# Notebook: a two-helix face against a lysine-rich hemerythrin domain

## The site and its chemical problem

The target is a hemerythrin domain-containing protein from Ferrovibrio sp., and the binder is a 65-residue minibinder. The site sets a mixed problem. One side is crowded with lysines, which call for negative charge. The other is a helix where acids, an arginine, polar side chains and a methionine alternate, so a side chain that suits one spot may clash in charge with the next. A small greasy patch sits at the target's N-terminus.

No experiment stands behind these notes: the structures and every effect on binding are model predictions.

Target sequence: MPHVTEKLHQDHEKVEKMFKKLLQTKDDDASTRQKLCQQIATELRAHMEFEEKVFYPALRQAGDGAGEKVRHSVHEHNEAKQLLDQLISCDPKSEEFLDIAGQLQEAVEHHVREEEDSIFDLAQEKLEDGDAEQMAMRHDTMAREYKQQHAAR

Starting binder sequence: SEELRAMRIEYRAETITQIAITEAKLQAVISSGGDSADDKDEIEDLQDELAGLLRALAWVSAKLQ

In the starting model, binder helix 1 runs along the target helix that carries E133, M137, D140 and R144. Binder L4 and M7 rest on the target's Q134, R8 pairs with E133, Y11 hydrogen-bonds to D140, and E14 pairs with R144. From binder helix 2, D45 forms a salt bridge with the target's K21, and W59 covers M1 and E133. Each candidate below is compared with the parent, meaning the best design so far.

## Helix 1 along the target's E133–Q148 stretch

The first candidate carries Q27N, on binder helix 1. Q27 has no steady contact with the target. Compared with the parent, Q27N is predicted to preserve affinity for the target. N27 also makes no steady contact, and swapping one uncharged amide for a slightly shorter one probably changes little here. The parent stays as it was.

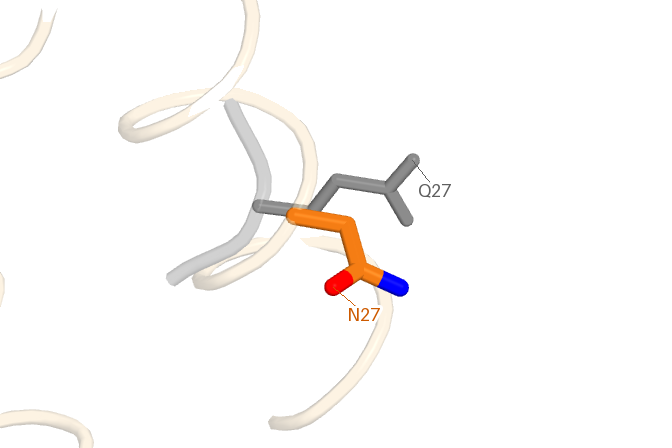
Close-up of Q27N, with the old side chain in gray and the new one in orange; no target residue (blue) is close enough to be drawn. Throughout, dashed lines are the polar contacts of just the one model drawn; some don't hold up in repeat predictions, and the text doesn't count them.

The next candidate combines Y11W, E14Y and D45L. In the parent, Y11 lies against the target's M137 and D140 and hydrogen-bonds to D140. E14 hydrogen-bonds to T141 and pairs with R144, while D45 pairs with K21. The triple variant's affinity probably sinks far below the parent's. The model finds no pose it can trust, so new contacts cannot be read. A likely factor is the removal of two acids that face basic target residues, though the three edits cannot be separated. The parent is kept.

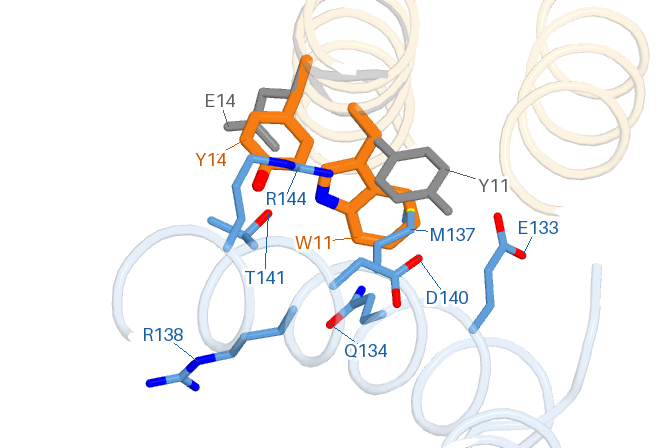
Close-up of Y11W and E14Y, laid onto the parent's pose, with the target's M137, D140, T141 and R144 among the residues drawn.

Q18Y is tested alone, one stretch further along helix 1. Q18 rests on the target's R144. Applied to this binder, Q18Y is predicted to be beneficial for binding the target. Y18 keeps the contact with R144 and adds a hydrogen bond to Q148. The larger aromatic ring, with its polar hydroxyl, probably suits this polar end of the site better. Q18Y is carried forward.

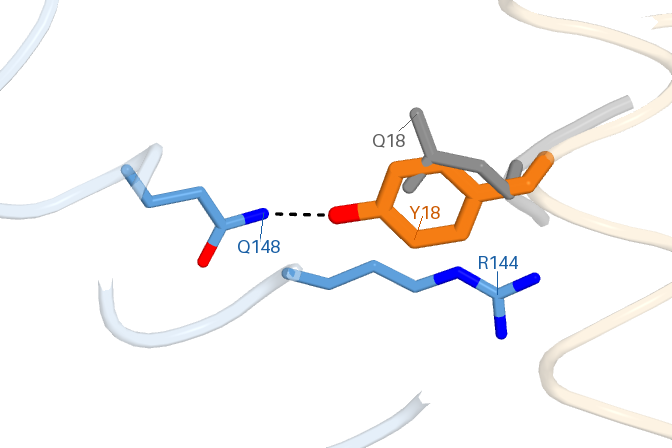
Close-up of Q18Y beside the target's R144 and Q148.

R8Y, Y18Q and G52K come together. R8 pairs with the target's E133 and lies against M137; Y18 touches R144 and hydrogen-bonds to Q148; G52, on helix 2, has no steady contact. With this candidate, binding is expected to decrease relative to the parent. Y8 still covers M137 but loses the charge pair with E133, Q18 loses the hydrogen bond to Q148, and K52 gains a contact with Q10. Y18Q simply undoes the previous gain, so it probably accounts for part of the drop; the shares of the other two edits stay open. The parent keeps R8, Y18 and G52.

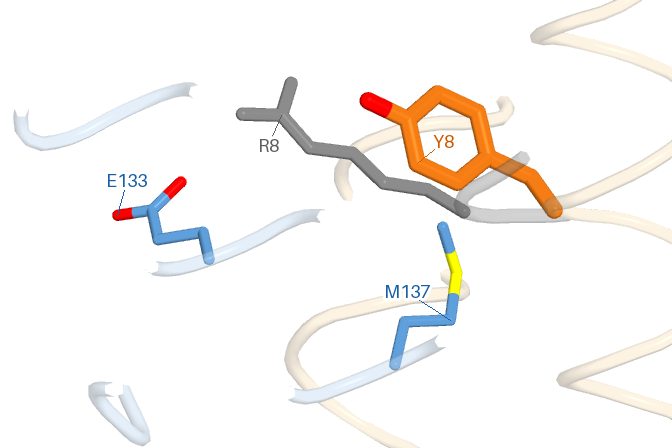
Close-up of R8Y, with the target's E133 and M137 drawn.

## Across both helices: K17, the N-terminal patch and R144

D48Q moves to binder helix 2, where D48 forms a salt bridge with the target's K17. Compared with the parent, D48Q is predicted to preserve affinity for the target. Q48 has no charge and only grazes K17. Losing this one charge pair seems tolerable, and the contacts do not show what compensates. The edit is not adopted.

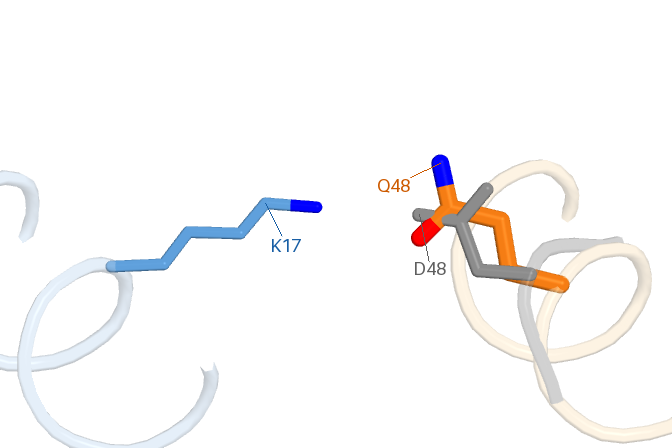
Close-up of D48Q near the target's K17.

E14F, Y18Q and W59Y form the next candidate. E14 hydrogen-bonds to the target's T141 and rests against it, Y18 reaches R144 and Q148, and W59 covers M1, P2, E133 and M137. The triple variant's affinity probably sinks far below the parent's. Its pose is not reliable enough to list contacts. Phenylalanine can offer neither the charge nor the side-chain hydrogen bond of E14, which may contribute, and Y18Q is already predicted to cost affinity alone. The effect of W59Y cannot be told from this set. The parent is unchanged.

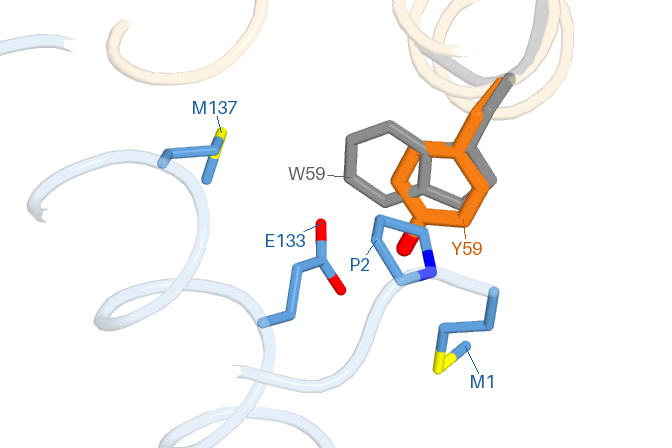
Close-up of W59Y, laid onto the parent's pose, with the target's M1, P2, E133 and M137 drawn.

L4F, E14R and Y18R are also tried as a set. L4 rests on the target's Q134, E14 hydrogen-bonds to T141, and Y18 touches R144 and hydrogen-bonds to Q148. Applied to this binder, the set is predicted to be strongly detrimental to binding the target. Again no dependable pose emerges. Two new arginines close to the target's own R144 probably bring repulsion, but L4F changes at the same time and its part is unknown. The parent stays.

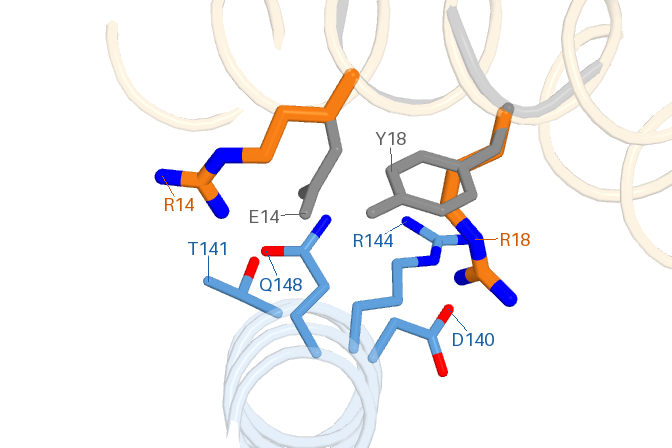
Close-up of E14R and Y18R, laid onto the parent's pose, with the target's D140, T141, R144 and Q148 drawn.

## Helix 2 from K35 to M1

D41S and E42D sit side by side near the start of helix 2. D41 lies against the target's K21, and E42 has no steady contact. With both edits in place, binding is expected to increase relative to the parent. S41 hydrogen-bonds to K21, and D42 forms a salt bridge with K35. The new charge pair with a lysine is a plausible source of the gain, although the two edits are not tested apart. Both are carried forward.

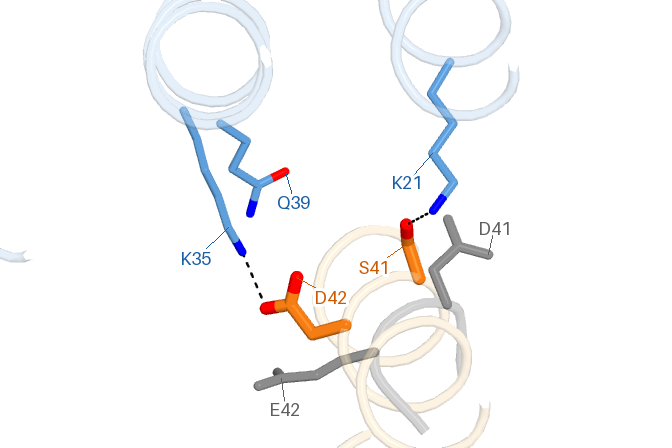
Close-up of D41S and E42D, with the target's K21, K35 and Q39 drawn.

K63N lies toward the other end of helix 2, where K63 only brushes the target's M1 and E133. Compared with the parent, K63N is predicted to preserve affinity for the target. N63 makes no steady contact, and so slight a touch probably has little to lose. The parent keeps K63.

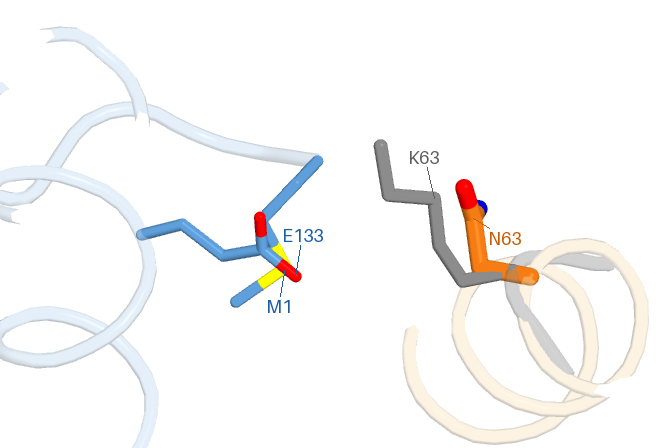
Close-up of K63N near the target's M1 and E133.

D45A removes a single acid, the one that pairs with the target's K21. The D45A variant's affinity probably sinks below the parent's. A45 has no steady contact. The model also loses the hydrogen bond from D38 to T32, the salt bridge from D48 to K17, and W59's contact with P2. Alanine cannot answer a lysine's charge, which is the likeliest reason for the loss. D45 stays.

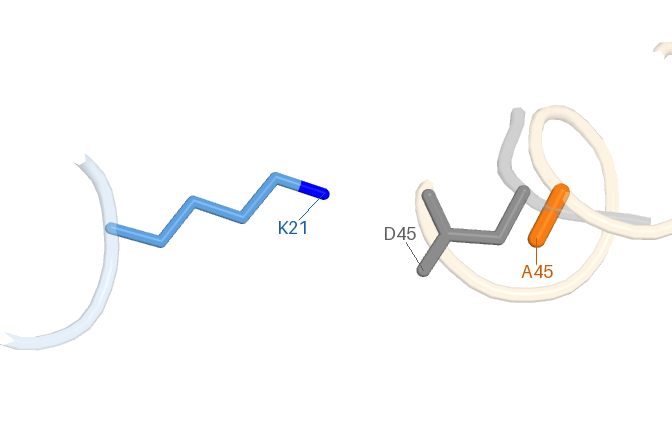
Close-up of D45A beside the target's K21.

## Y11 and the K7–D140 corner

Y11L is paired with K63M. Y11 lies against the target's M137 and D140 and hydrogen-bonds to D140; K63 barely reaches M1 and E133. Applied to this binder, the pair is predicted to be strongly detrimental to binding the target. No trustworthy pose is found. Leucine's side chain cannot hydrogen-bond to D140, which may explain much of the fall, but K63M is not isolated. The parent is retained.

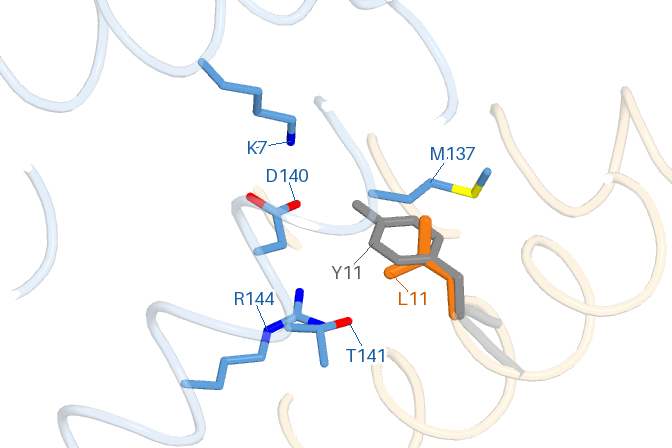
Close-up of Y11L, laid onto the parent's pose, with the target's K7, M137, D140, T141 and R144 drawn.

A56D places an acid on helix 2 at a position where A56 has no steady contact. With A56D, binding is expected to increase relative to the parent. D56 forms a salt bridge with the target's K7, while sitting near the like charge of D140. The attraction to K7 probably outweighs that repulsion. A56D is carried forward.

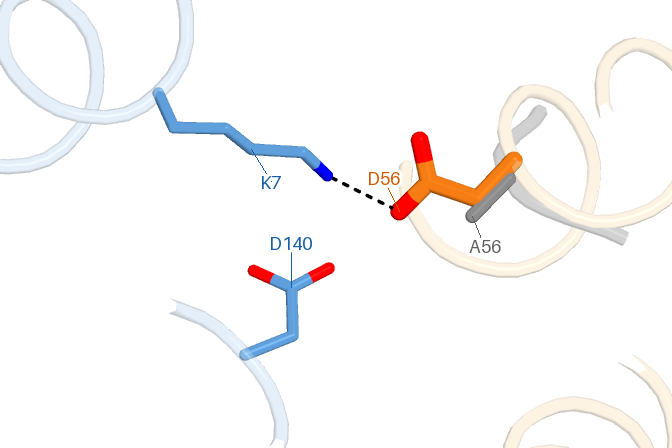
Close-up of A56D between the target's K7 and D140.

D38E lengthens an acid at the K35 end of helix 2, where D38 lightly touches the target's T32 and K35. Compared with the parent, D38E is predicted to preserve affinity for the target. E38 does form a salt bridge with K35, but D42 already pairs with that lysine, so the extra charge may be largely redundant. The parent keeps D38.

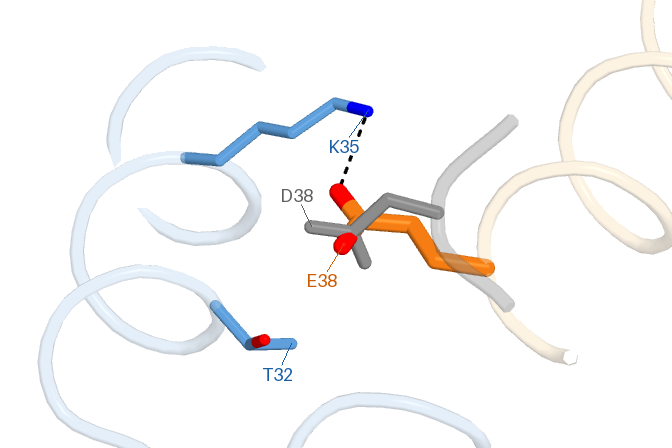
Close-up of D38E, with the target's T32 and K35 drawn.

Y11E, E14W and K63N arrive together. Y11 has its usual contacts with M137 and D140, E14 hydrogen-bonds to T141 and pairs with R144, and K63 brushes M1 and E133. The triple variant's affinity probably sinks far below the parent's. E11 touches the target's M1, M137 and D140, W14 rests on R144, and N63 grazes M1. A glutamate facing D140 probably repels it, and tryptophan cannot replace E14's charge; the set does not divide the blame. The parent is kept.

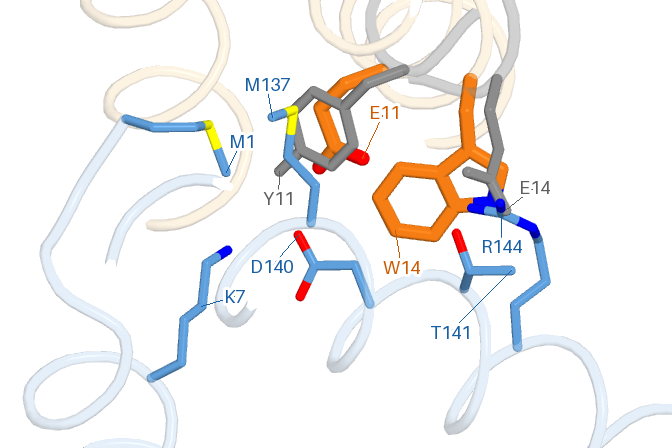
Close-up of Y11E and E14W, with the target's M1, K7, M137, D140, T141 and R144 drawn.

W59M tests the greasy patch alone. W59 covers the target's M1, P2 and E133. Applied to this binder, W59M is predicted to be neutral for binding the target. M59 still covers M1 and P2, and Y11 and V60 now touch M1 as well. One hydrophobic side chain probably stands in for another here. The edit is not adopted.

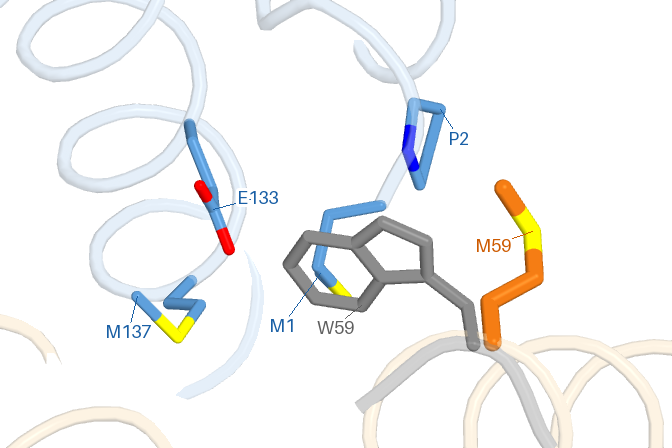
Close-up of W59M, with the target's M1, P2, E133 and M137 drawn.

D56E lengthens the acid that pairs with the target's K7 near D140. With D56E, binding is expected to decrease relative to the parent. E56 shows the same salt bridge and the same nearby like charge, so the contacts do not explain the drop. D56 stays.

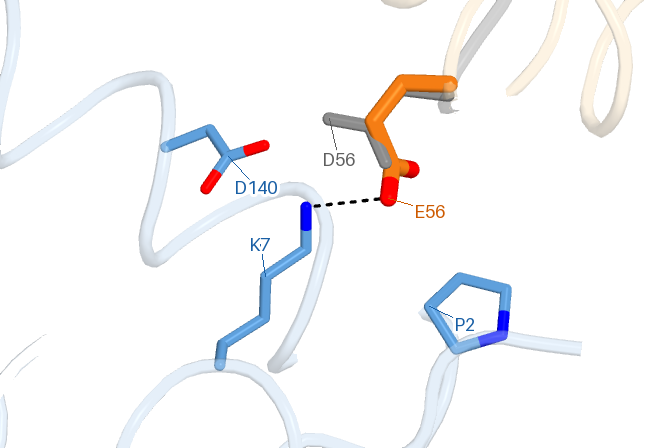
Close-up of D56E, with the target's P2, K7 and D140 drawn.

## From M137 to the K14 and K21 side

M7A, G52R and W59Y are made at once. M7 rests on the target's Q134 and M137, G52 has no steady contact, and W59 covers M1, P2 and E133. Compared with the parent, this set is predicted to enhance affinity for the target. A7 only skims Q134 and M137. R52 lies against Q10 and K14 despite sharing K14's positive charge, and Y59 keeps M1 and P2. The new reach of R52 may help, but no single edit can claim the gain. All three are carried forward.

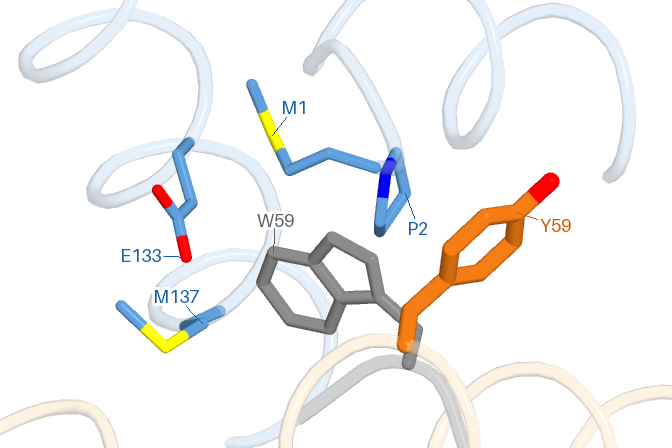
Close-up of W59Y, with the target's M1, P2, E133 and M137 drawn.

S41E, E49D and L53E add or reshape acids on helix 2. S41 hydrogen-bonds to the target's K21, E49 is at the edge of K14, and L53 is at the edge of R144. The triple variant's affinity probably stays level with the parent's. E41 pairs with K21 and D49 with K14, while E53 still makes only slight contact with R144. Y11 loses a hydrogen bond to K7, and R52 no longer rests on K14. These losses may offset the new charge pairs. The set is not adopted.

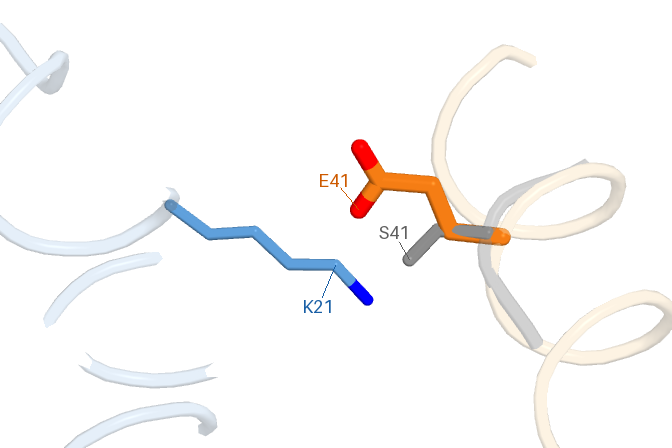
Close-up of S41E beside the target's K21.

The best design is therefore the parent that carries Q18Y, D41S, E42D, A56D, M7A, G52R and W59Y. It is predicted to bind far better than the starting design, with a confidently modelled interface.

Final binder sequence: SEELRAARIEYRAETITYIAITEAKLQAVISSGGDSADDKSDIEDLQDELARLLRDLAYVSAKLQ

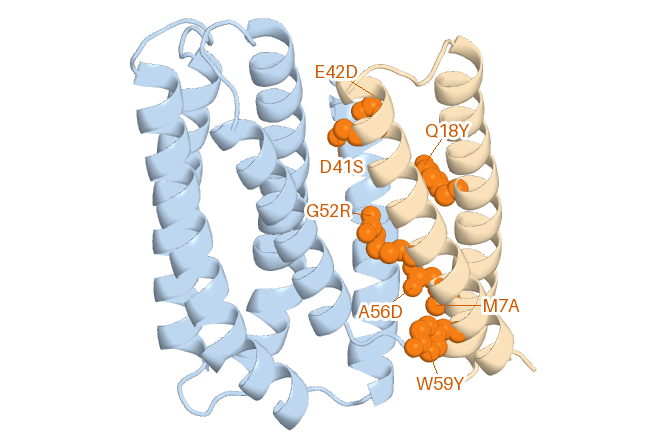
The whole final complex, target in pale blue and binder in pale orange, with the side chains that differ from the start as orange spheres.

## What this target wants from a binder

The predictions favor acids on helix 2 facing the lysines. D45, against K21 and also K17 in the final model, has the clearest support, since alanine alone is predicted to cost affinity. D56 against K7 is favored over both alanine and the longer glutamate. D42 against K35 looks useful, though it arrived with S41. More acid is not always better: extra pairs at K35, K21 and K14 bring no predicted gain, and D48 can lose its charge without a predicted penalty.

On helix 1, the predictions favor Y18 over glutamine, near R144 and Q148. Keeping Y11 by M137 and D140, and E14 by T141 and R144, is the cautious choice: every set that replaces either is predicted to be far worse, though neither is tested alone. R8 opposite E133 deserves similar care, on thinner evidence.

Position 59 needs a side chain that covers M1 and P2, and tryptophan, methionine and tyrosine all appear usable. M7 can shrink to alanine and G52 can become arginine within a favorable set, but their separate effects remain unknown. What to avoid is an uncharged residue in place of D45, and, more tentatively, added positive charge beside R144 or negative charge beside D140 with no lysine to balance it.